The surface that this binder covered was a patch of loops and strands, rich in aromatic side chains and dotted with lysines and arginines. It belonged to a predicted DNA-binding protein of the MmcQ/YjbR family from an unclassified Fibrobacter, and the sequence used may be just one domain of that protein.

Target sequence: MGRIRKEVSAITDKFISECFETQIFKRKSANDLIGYAEQKYGDKPEYLWERFPQFAAIRKHENKKWYCLLGTVEKSKVGLKGDEIIEVANFKIVPKELPGLLKKPGYLPAYHMNKKSWATVILDGTVPLTEIKKLLDKSYTLV

Starting design, a 64-residue minibinder: QPEDMDEDEKEFLLEMLFEELEESTSPAEREEIIREIRRIFSEDDIKDFLRKTGNKRFARYLGL

Modelled complex:
Amino acid sequence: MGRIRKEVSAITDKFISECFETQIFKRKSANDLIGYAEQKYGDKPEYLWERFPQFAAIRKHENKKWYCLLGTVEKSKVGLKGDEIIEVANFKIVPKELPGLLKKPGYLPAYHMNKKSWATVILDGTVPLTEIKKLLDKSYTLV
Amino acid sequence: QPEDMDEDEKEFLLEMLFEELEESTSPAEREEIIREIRRIFSEDDIKDFLRKTGNKRFARYLGL
Repeated sequence: MGRIRKEVSAITDKFISECFETQIFKRKSANDLIGYAEQKYGDKPEYLWERFPQFAAIRKHENKKWYCLLGTVEKSKVGLKGDEIIEVANFKIVPKELPGLLKKPGYLPAYHMNKKSWATVILDGTVPLTEIKKLLDKSYTLV
Repeated sequence: QPEDMDEDEKEFLLEMLFEELEESTSPAEREEIIREIRRIFSEDDIKDFLRKTGNKRFARYLGL
């Protein structure tokens, strides 16, 4: 009986671990962006804070500076109506370009980043992936 | 490691912890968050953040 209980416990722990290995980010845009950064720069998302597991930073390997911060947030936290959880990315932006960018659909003032040099992009398909990749590339050059 | 955080990481983490502090519903929760802020950040880090962001409301939680 002890051997059977050990085997069941090990199977249960493995099953729980595999279930919790599901990706935090479910949107195609988020996962395609993550793949793009890995392919082009060799950088993977890093979950830097146990307290805030819903956020991952992509850092330039050479200097460890963030050029993309991915996260899930409630709409109300970013000034939108409702409590729906959305997926977002923060990118560093040339400050002069920021006012024009924030007029476009899918762009928001930066969530918990410097609002003069960062912007938040909603990863729901509103902003085309090709544009998001350009934002990532530009952010990479700015850090 | 806290000592290796760049300025963007410090700002994000402080913003998140202050958001938790603002949303806290009990004295015990509030005290734990304040301890976490003080454990991770020097007073100079916190003062620099408050100066740069202008977020004076959170200064009162920390007695600054």

All structures and outcomes here were predicted by a structural model, so they are plausible but untested by experiment.

The binder's first helix made most of the interface. Its D8, E9, F12, L13 and M16 lay across target residues that included W49, F52, F55, W66, H112 and M113. Farther along, binder E19 and E23 paired with target K77, while binder L17, E20 and, from the second helix, E32 met target R51. In each round a script mutated the current lead, the best design up to that point, and the result was compared with that lead.

The first round combined F12N and E15D, both in the first helix, and predicted binding was weaker. Binder F12 had nestled among target W49, F55, W66, L69, H112 and M113. Asparagine kept only W66 and M113, while D15 left target H112 for M113. Both new residues hydrogen-bonded to target N114, and the binder shifted and formed new salt bridges. These polar gains probably could not replace a buried ring, although the mutations were not tested separately. The starting design remained the lead.

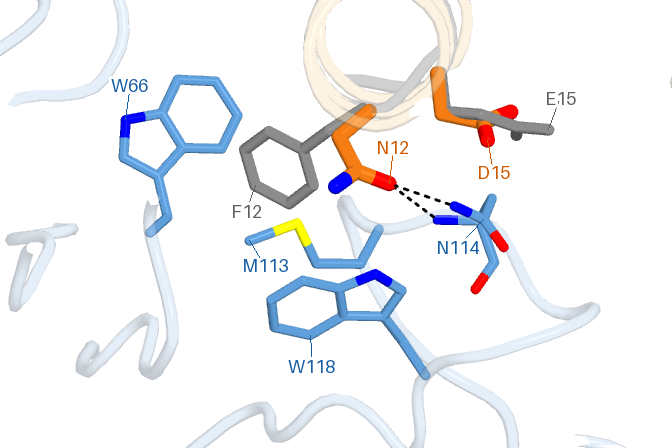
Binder mutations F12N and E15D by target W66, M113, N114 and W118, with the old binder laid onto the new pose, old side chains gray, new ones orange and target residues blue. Dashes in these pictures mark polar contacts in a single prediction; the description keeps to bonds found in a majority of the models.

E11M with E19D was predicted to be tolerated, leaving binding about the same. Methionine brought the marginal binder position 11 against target M113. The shorter acid at 19 lost the salt bridge to target K77 but still hydrogen-bonded to Y111 and H112, so either that bridge was dispensable or the methionine made up for it. Neither mutation was kept.

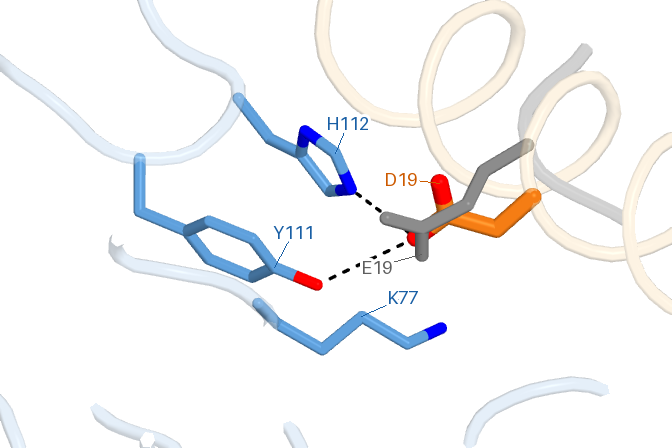
Binder mutation E19D near target K77, Y111 and H112.

Next came E20Y and, in the second helix, E36W, a pair predicted to be damaging. Tyrosine still lay against target R51 and F52 but could not reproduce the glutamate's salt bridge to R51. The tryptophan reached the target's F15, and the binder moved, separating its E9 from target W49 and its L13 from target F52. Either the lost charge pair or the displacement could have been responsible, and the lead stood.

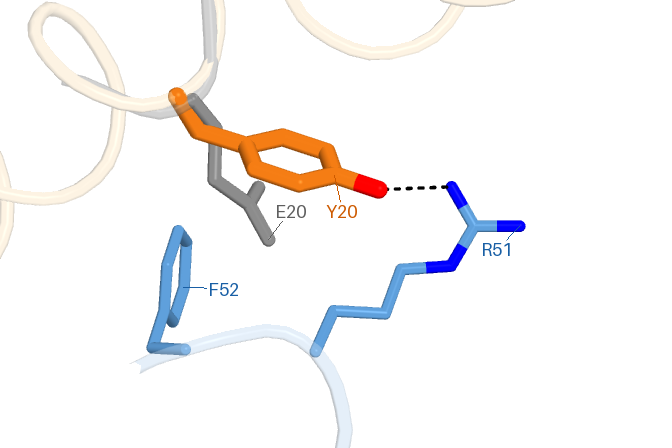
Binder mutation E20Y by target R51 and F52, with the old binder laid onto the new pose.

L17Y, made alone, was predicted to be advantageous and became the current lead. Like the leucine, the tyrosine rested on target R51 and F52. With the partners unchanged, the gain may have come from a better fit, since a flat ring can stack against both an arginine's guanidinium group and a phenylalanine. It came despite the loss of a hydrogen bond from binder E15 to target H112.

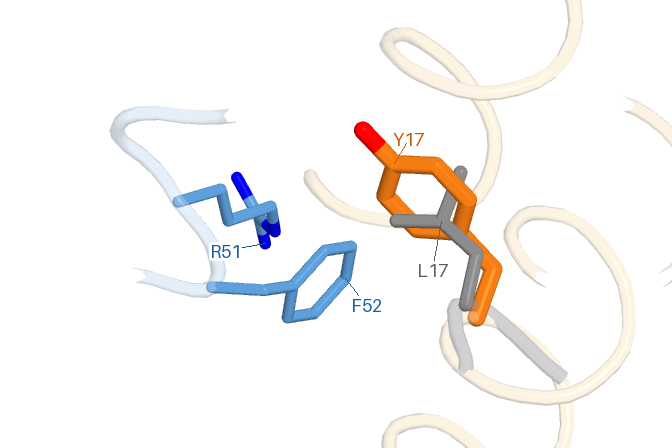
Binder mutation L17Y beside target R51 and F52.

With F12P and Y17R, predicted binding was much weaker, and both were discarded. The model could not place the binder reliably, so there were no new contacts to compare. On chemical grounds, proline removed the central ring and may have distorted the helix, while arginine may have been repelled by target R51.

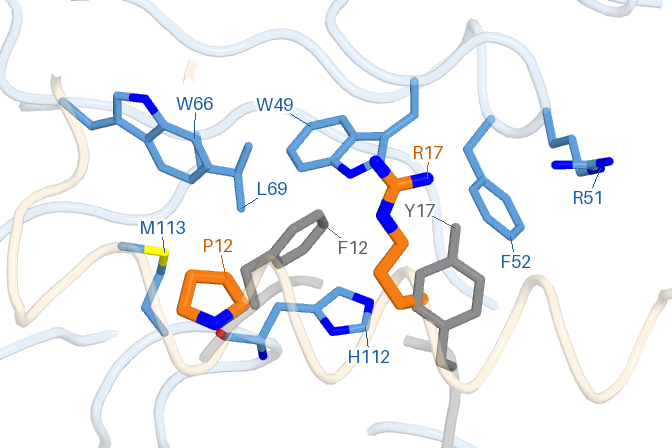
Binder mutations F12P and Y17R with target W49, R51, F52, W66, L69, H112 and M113.

The charge reversal E9K was predicted to be severely damaging. In the current lead, binder E9 lay against target W49 and W66 and hydrogen-bonded to W49. Lysine still touched both tryptophans and added target L48, but it cannot accept a hydrogen bond from an indole. Its positive charge may also have suited a site containing target R59 and K65 poorly. The glutamate stayed.

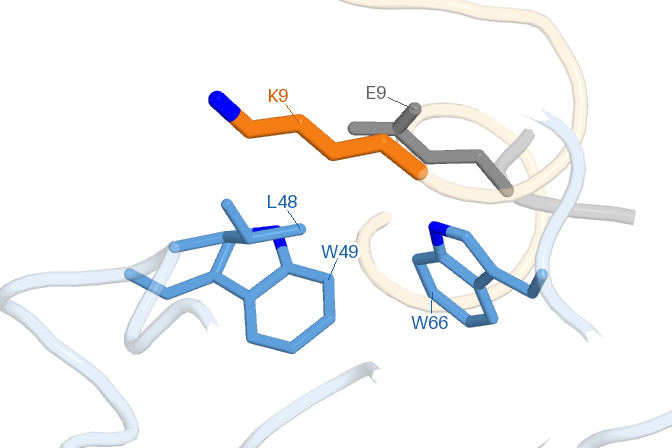
Binder mutation E9K among target L48, W49 and W66.

The following round introduced E9L, F12Y, E19Q and I33V, and gave far weaker predicted binding. Binder L9 kept the tryptophan contacts without the hydrogen bond, and Y12 lost target W49 and W66 while gaining a backbone hydrogen bond to H112. Binder Q19 gave up target K77 and Y111 and only grazed H112. Position 33, in the second helix, remained peripheral. No single mutation could be blamed, and none was retained.

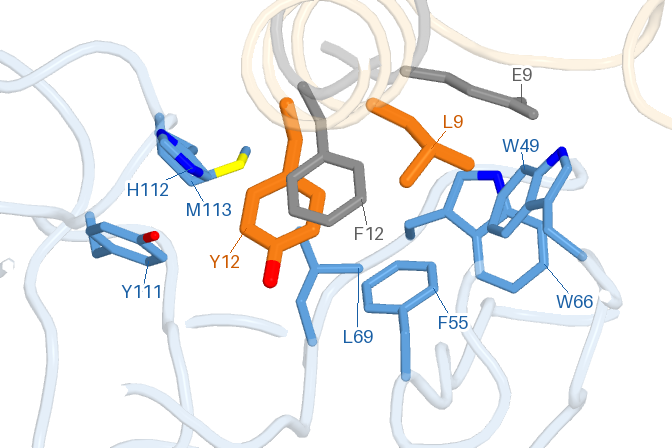
Binder mutations F12Y and E9L with target W49, F55, W66, L69, Y111, H112 and M113.

Y17F, E19S, I33L and E36D were together predicted to be damaging, so the lead was unchanged. Binder F17 touched target R51 but no longer F52, and the small, neutral S19 lost the glutamate's salt bridge and hydrogen bonds. Positions 33 and 36 had little contact before or after, which made the first-helix mutations the likelier cause.

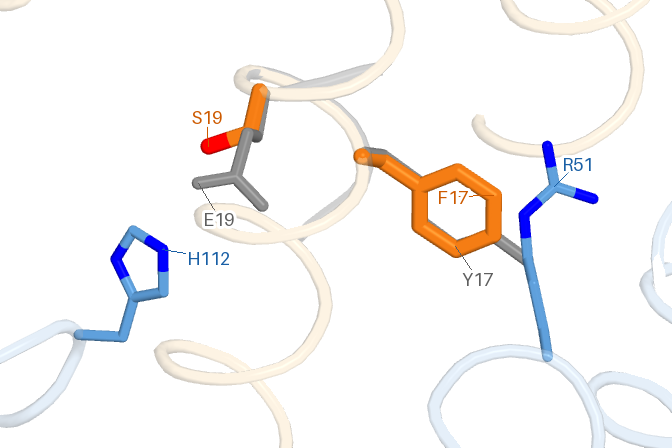
Binder mutations E19S and Y17F by target R51 and H112, with the old binder laid onto the new pose.

E19L on its own weakened predicted binding and was dropped. Leucine leaned on target H112, but a hydrocarbon side chain could neither pair with K77 nor hydrogen-bond to Y111 and H112. This suggested that polar interactions were worth more than nonpolar contact at this part of the target.

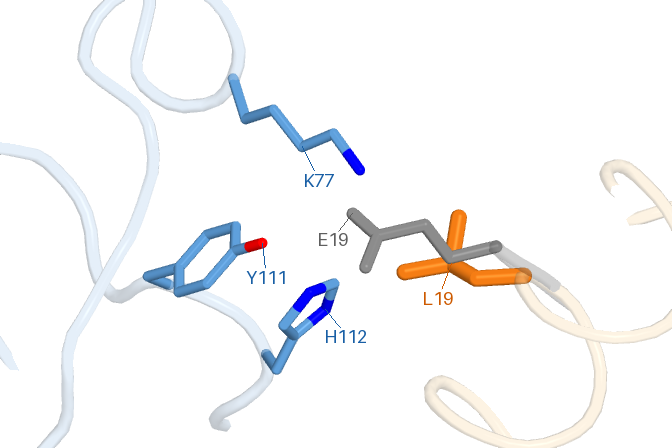
Binder mutation E19L near target K77, Y111 and H112.

F12Y, now tested alone, was predicted to be damaging. The tyrosine sat among the same target residues as the phenylalanine, so the contacts did not explain the result. One possibility was that its hydroxyl was crowded or cut off from water in a largely nonpolar pocket. The lead kept F12.

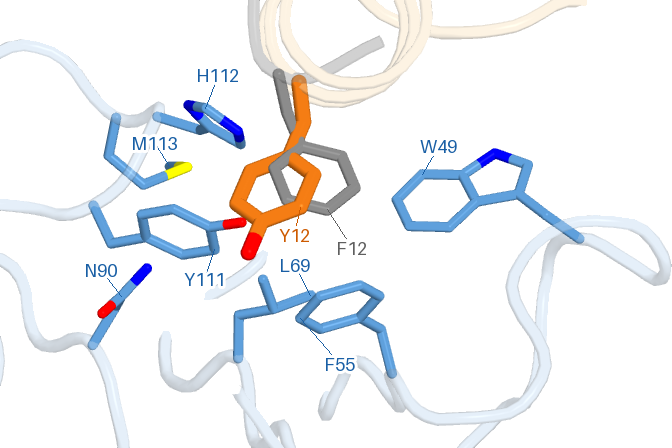
Binder mutation F12Y among target W49, F55, L69, N90, Y111, H112 and M113.

E19K made predicted binding much weaker and was rejected. Lysine retained a hydrogen bond to target Y111 but lost the one to H112 and put a positive charge close to K77. The binder shifted, and its D8 came away from target M113. Turning an attraction into a repulsion plausibly explained why lysine cost more than leucine had.

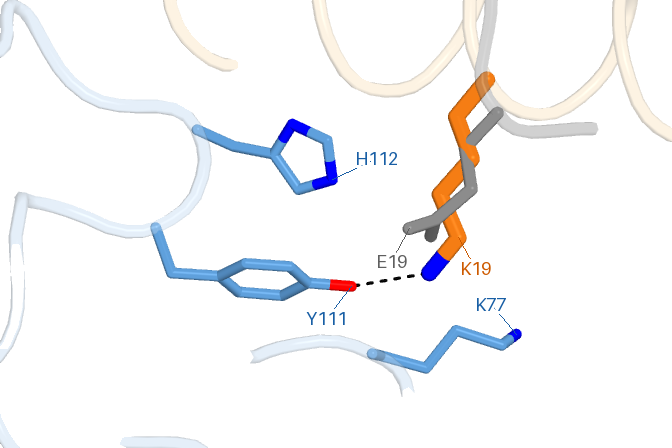
Binder mutation E19K near target K77, Y111 and H112.

The set D8I, E9Y, F12Q and E15L was predicted to be highly damaging and went no further. No dependable bound structure emerged. The mutations made the acidic positions around binder residue 12 more hydrophobic while making that residue polar, a pattern that probably mismatched the target's aromatic pocket.

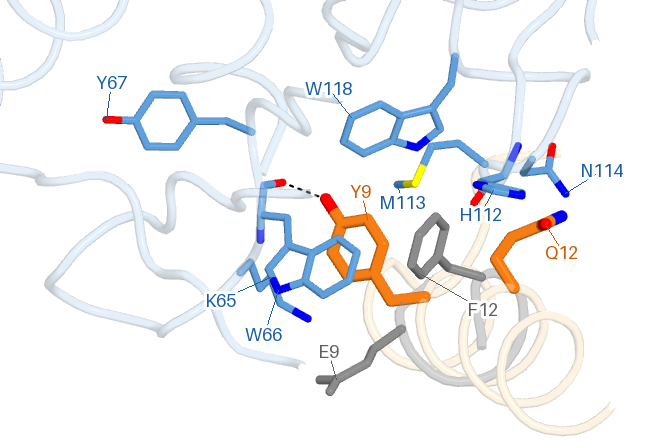
Binder mutations F12Q and E9Y with target K65, W66, Y67, H112, M113, N114 and W118.

Predicted binding was essentially unchanged by E23D and E32Y, and the current lead stayed in place. Binder D23 still formed a salt bridge with target K77, although binder E19 lost its own. Binder Y32 gave up the bridge to target R51 and merely brushed it. Each of these basic residues had another acidic partner, which may have cushioned the losses.

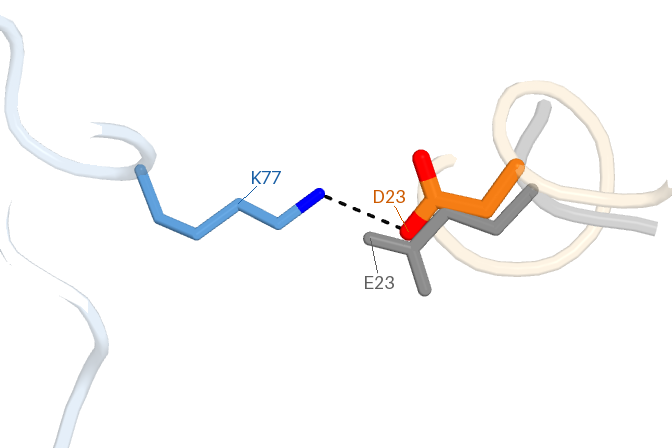
Binder mutation E23D beside target K77.

D8T with E15N gave stronger predicted binding, and both were carried forward. Threonine, which bears a methyl group, kept target M113 and W118 and also reached W66. Asparagine stayed against target H112 and hydrogen-bonded to its backbone. Nearby, binder F12 and M16 gained contact with target Y111, and binder E19 settled against H112. The helix seemed to sit more snugly, though the credit could not be divided between the mutations.

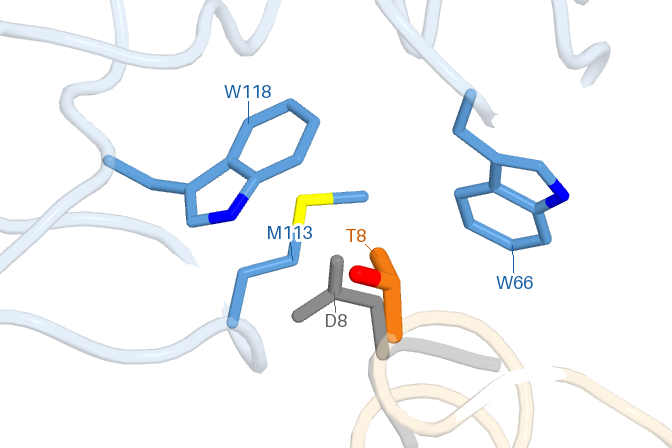
Binder mutation D8T among target W66, M113 and W118.

Pairing E9L with L13W was predicted to be strongly damaging, and the lead held. Binder L9 again lacked the hydrogen bond to target W49, while W13 touched target W49 and F52 as leucine had. Binder T8 and F12 both lost target W66, perhaps because the bulky tryptophan pried at the helix. A new salt bridge from binder D4 to target R59 did not compensate.

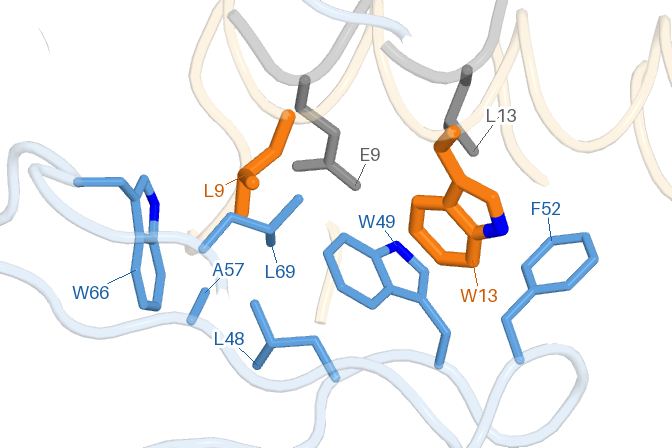
Binder mutations E9L and L13W with target L48, W49, F52, A57, W66 and L69.

At the same positions, E9P and L13I left predicted binding far weaker and were set aside. Both residues kept their target neighbours, but the hydrogen bond to target W49 disappeared, binder F12 lost W49, and binder T8 lost target W66. Proline and the beta-branched isoleucine are less suited to a helix than the residues they replaced, which may have added to the cost.

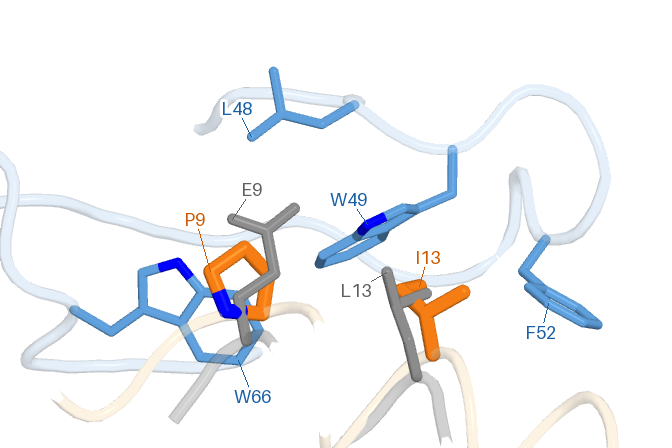
Binder mutations E9P and L13I with target L48, W49, F52 and W66.

E11R, M16L, E19D and R57E were jointly predicted to be advantageous, and all entered the current lead. Binder R11 added target M113 to that position's contact with N114. Binder L16 exchanged target Y111 for W49 while keeping F52, F55 and H112. Binder D19 retained only a hydrogen bond to target H112, and position 57, in the fourth helix, made no lasting contact either way. Binder E9 also lost its hydrogen bond to target W49, so that bond alone was unlikely to explain the earlier results at position 9. Better packing at 11 and 16 was a possible cause of the gain, but no mutation was isolated.

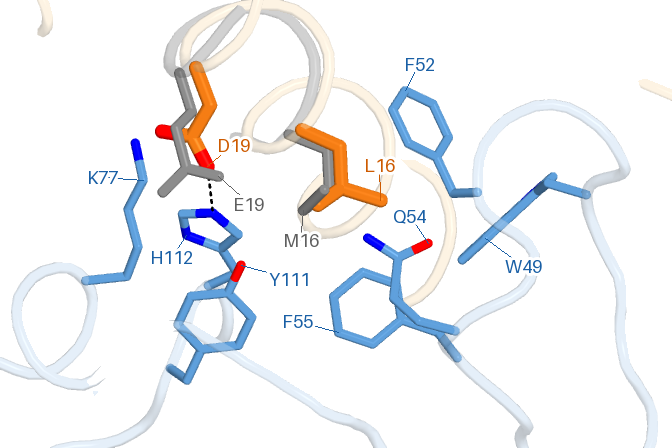
Binder mutations M16L and E19D with target W49, F52, Q54, F55, K77, Y111 and H112.

Y17H and I33V were predicted to be tolerated, with no real gain, and were not adopted. Histidine lay on target R51 and F52 as tyrosine had, consistent with a flat ring suiting that spot. Binder residue 33 still only skimmed R51.

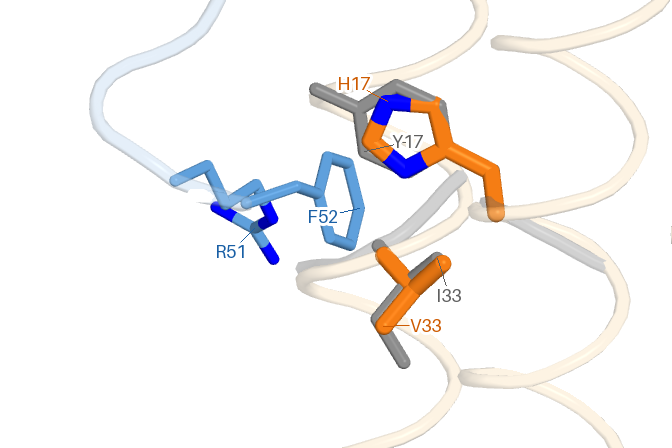
Binder mutations Y17H and I33V by target R51 and F52.

The best design overall carried D8T, E11R, E15N, M16L, L17Y, E19D and R57E. Its predicted binding was far stronger than that of the starting design, and its interface was modelled with confidence.

Final design: QPEDMDETEKRFLLNLYFDELEESTSPAEREEIIREIRRIFSEDDIKDFLRKTGNKEFARYLGL

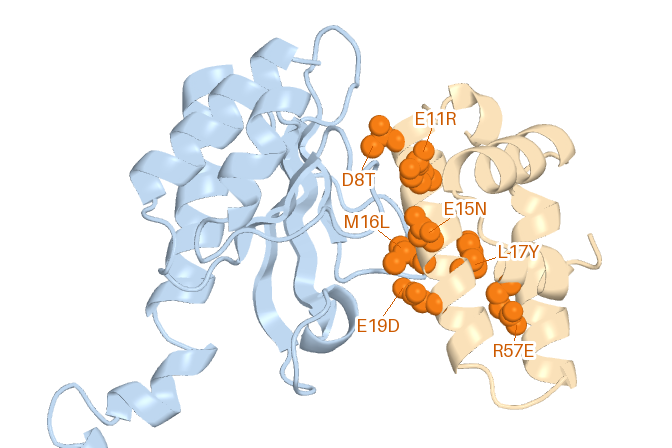
The whole final complex, with the target pale blue, the binder pale orange and side chains that differ from the start as orange spheres.

The predictions favored a binder whose first helix carried the interface, with phenylalanine at 12 in the pocket formed by target W49, F55, W66, L69, Y111, H112 and M113. Beside it they favored leucines at binder positions 13 and 16, glutamate at 9 against the target's tryptophans, and a polar ring, tyrosine or histidine, at 17 over target R51 and F52. Binder T8, R11 and N15 fitted along the target's H112 to W118 stretch, although, like L16, they were supported only in combination. Acids suited the far end of the helix: glutamate or aspartate at 19 facing target H112, glutamate at 20 facing target R51, and either acid at 23 facing target K77.

The clearest things to avoid, from single mutations, were lysine at binder position 9 or 19, leucine at 19, and even an added hydroxyl at 12. Combined mutations also argued against prolines in the first helix, polar replacements for F12, neutral residues at 9 or 19, tyrosine at 20, and bulky or beta-branched side chains at 13.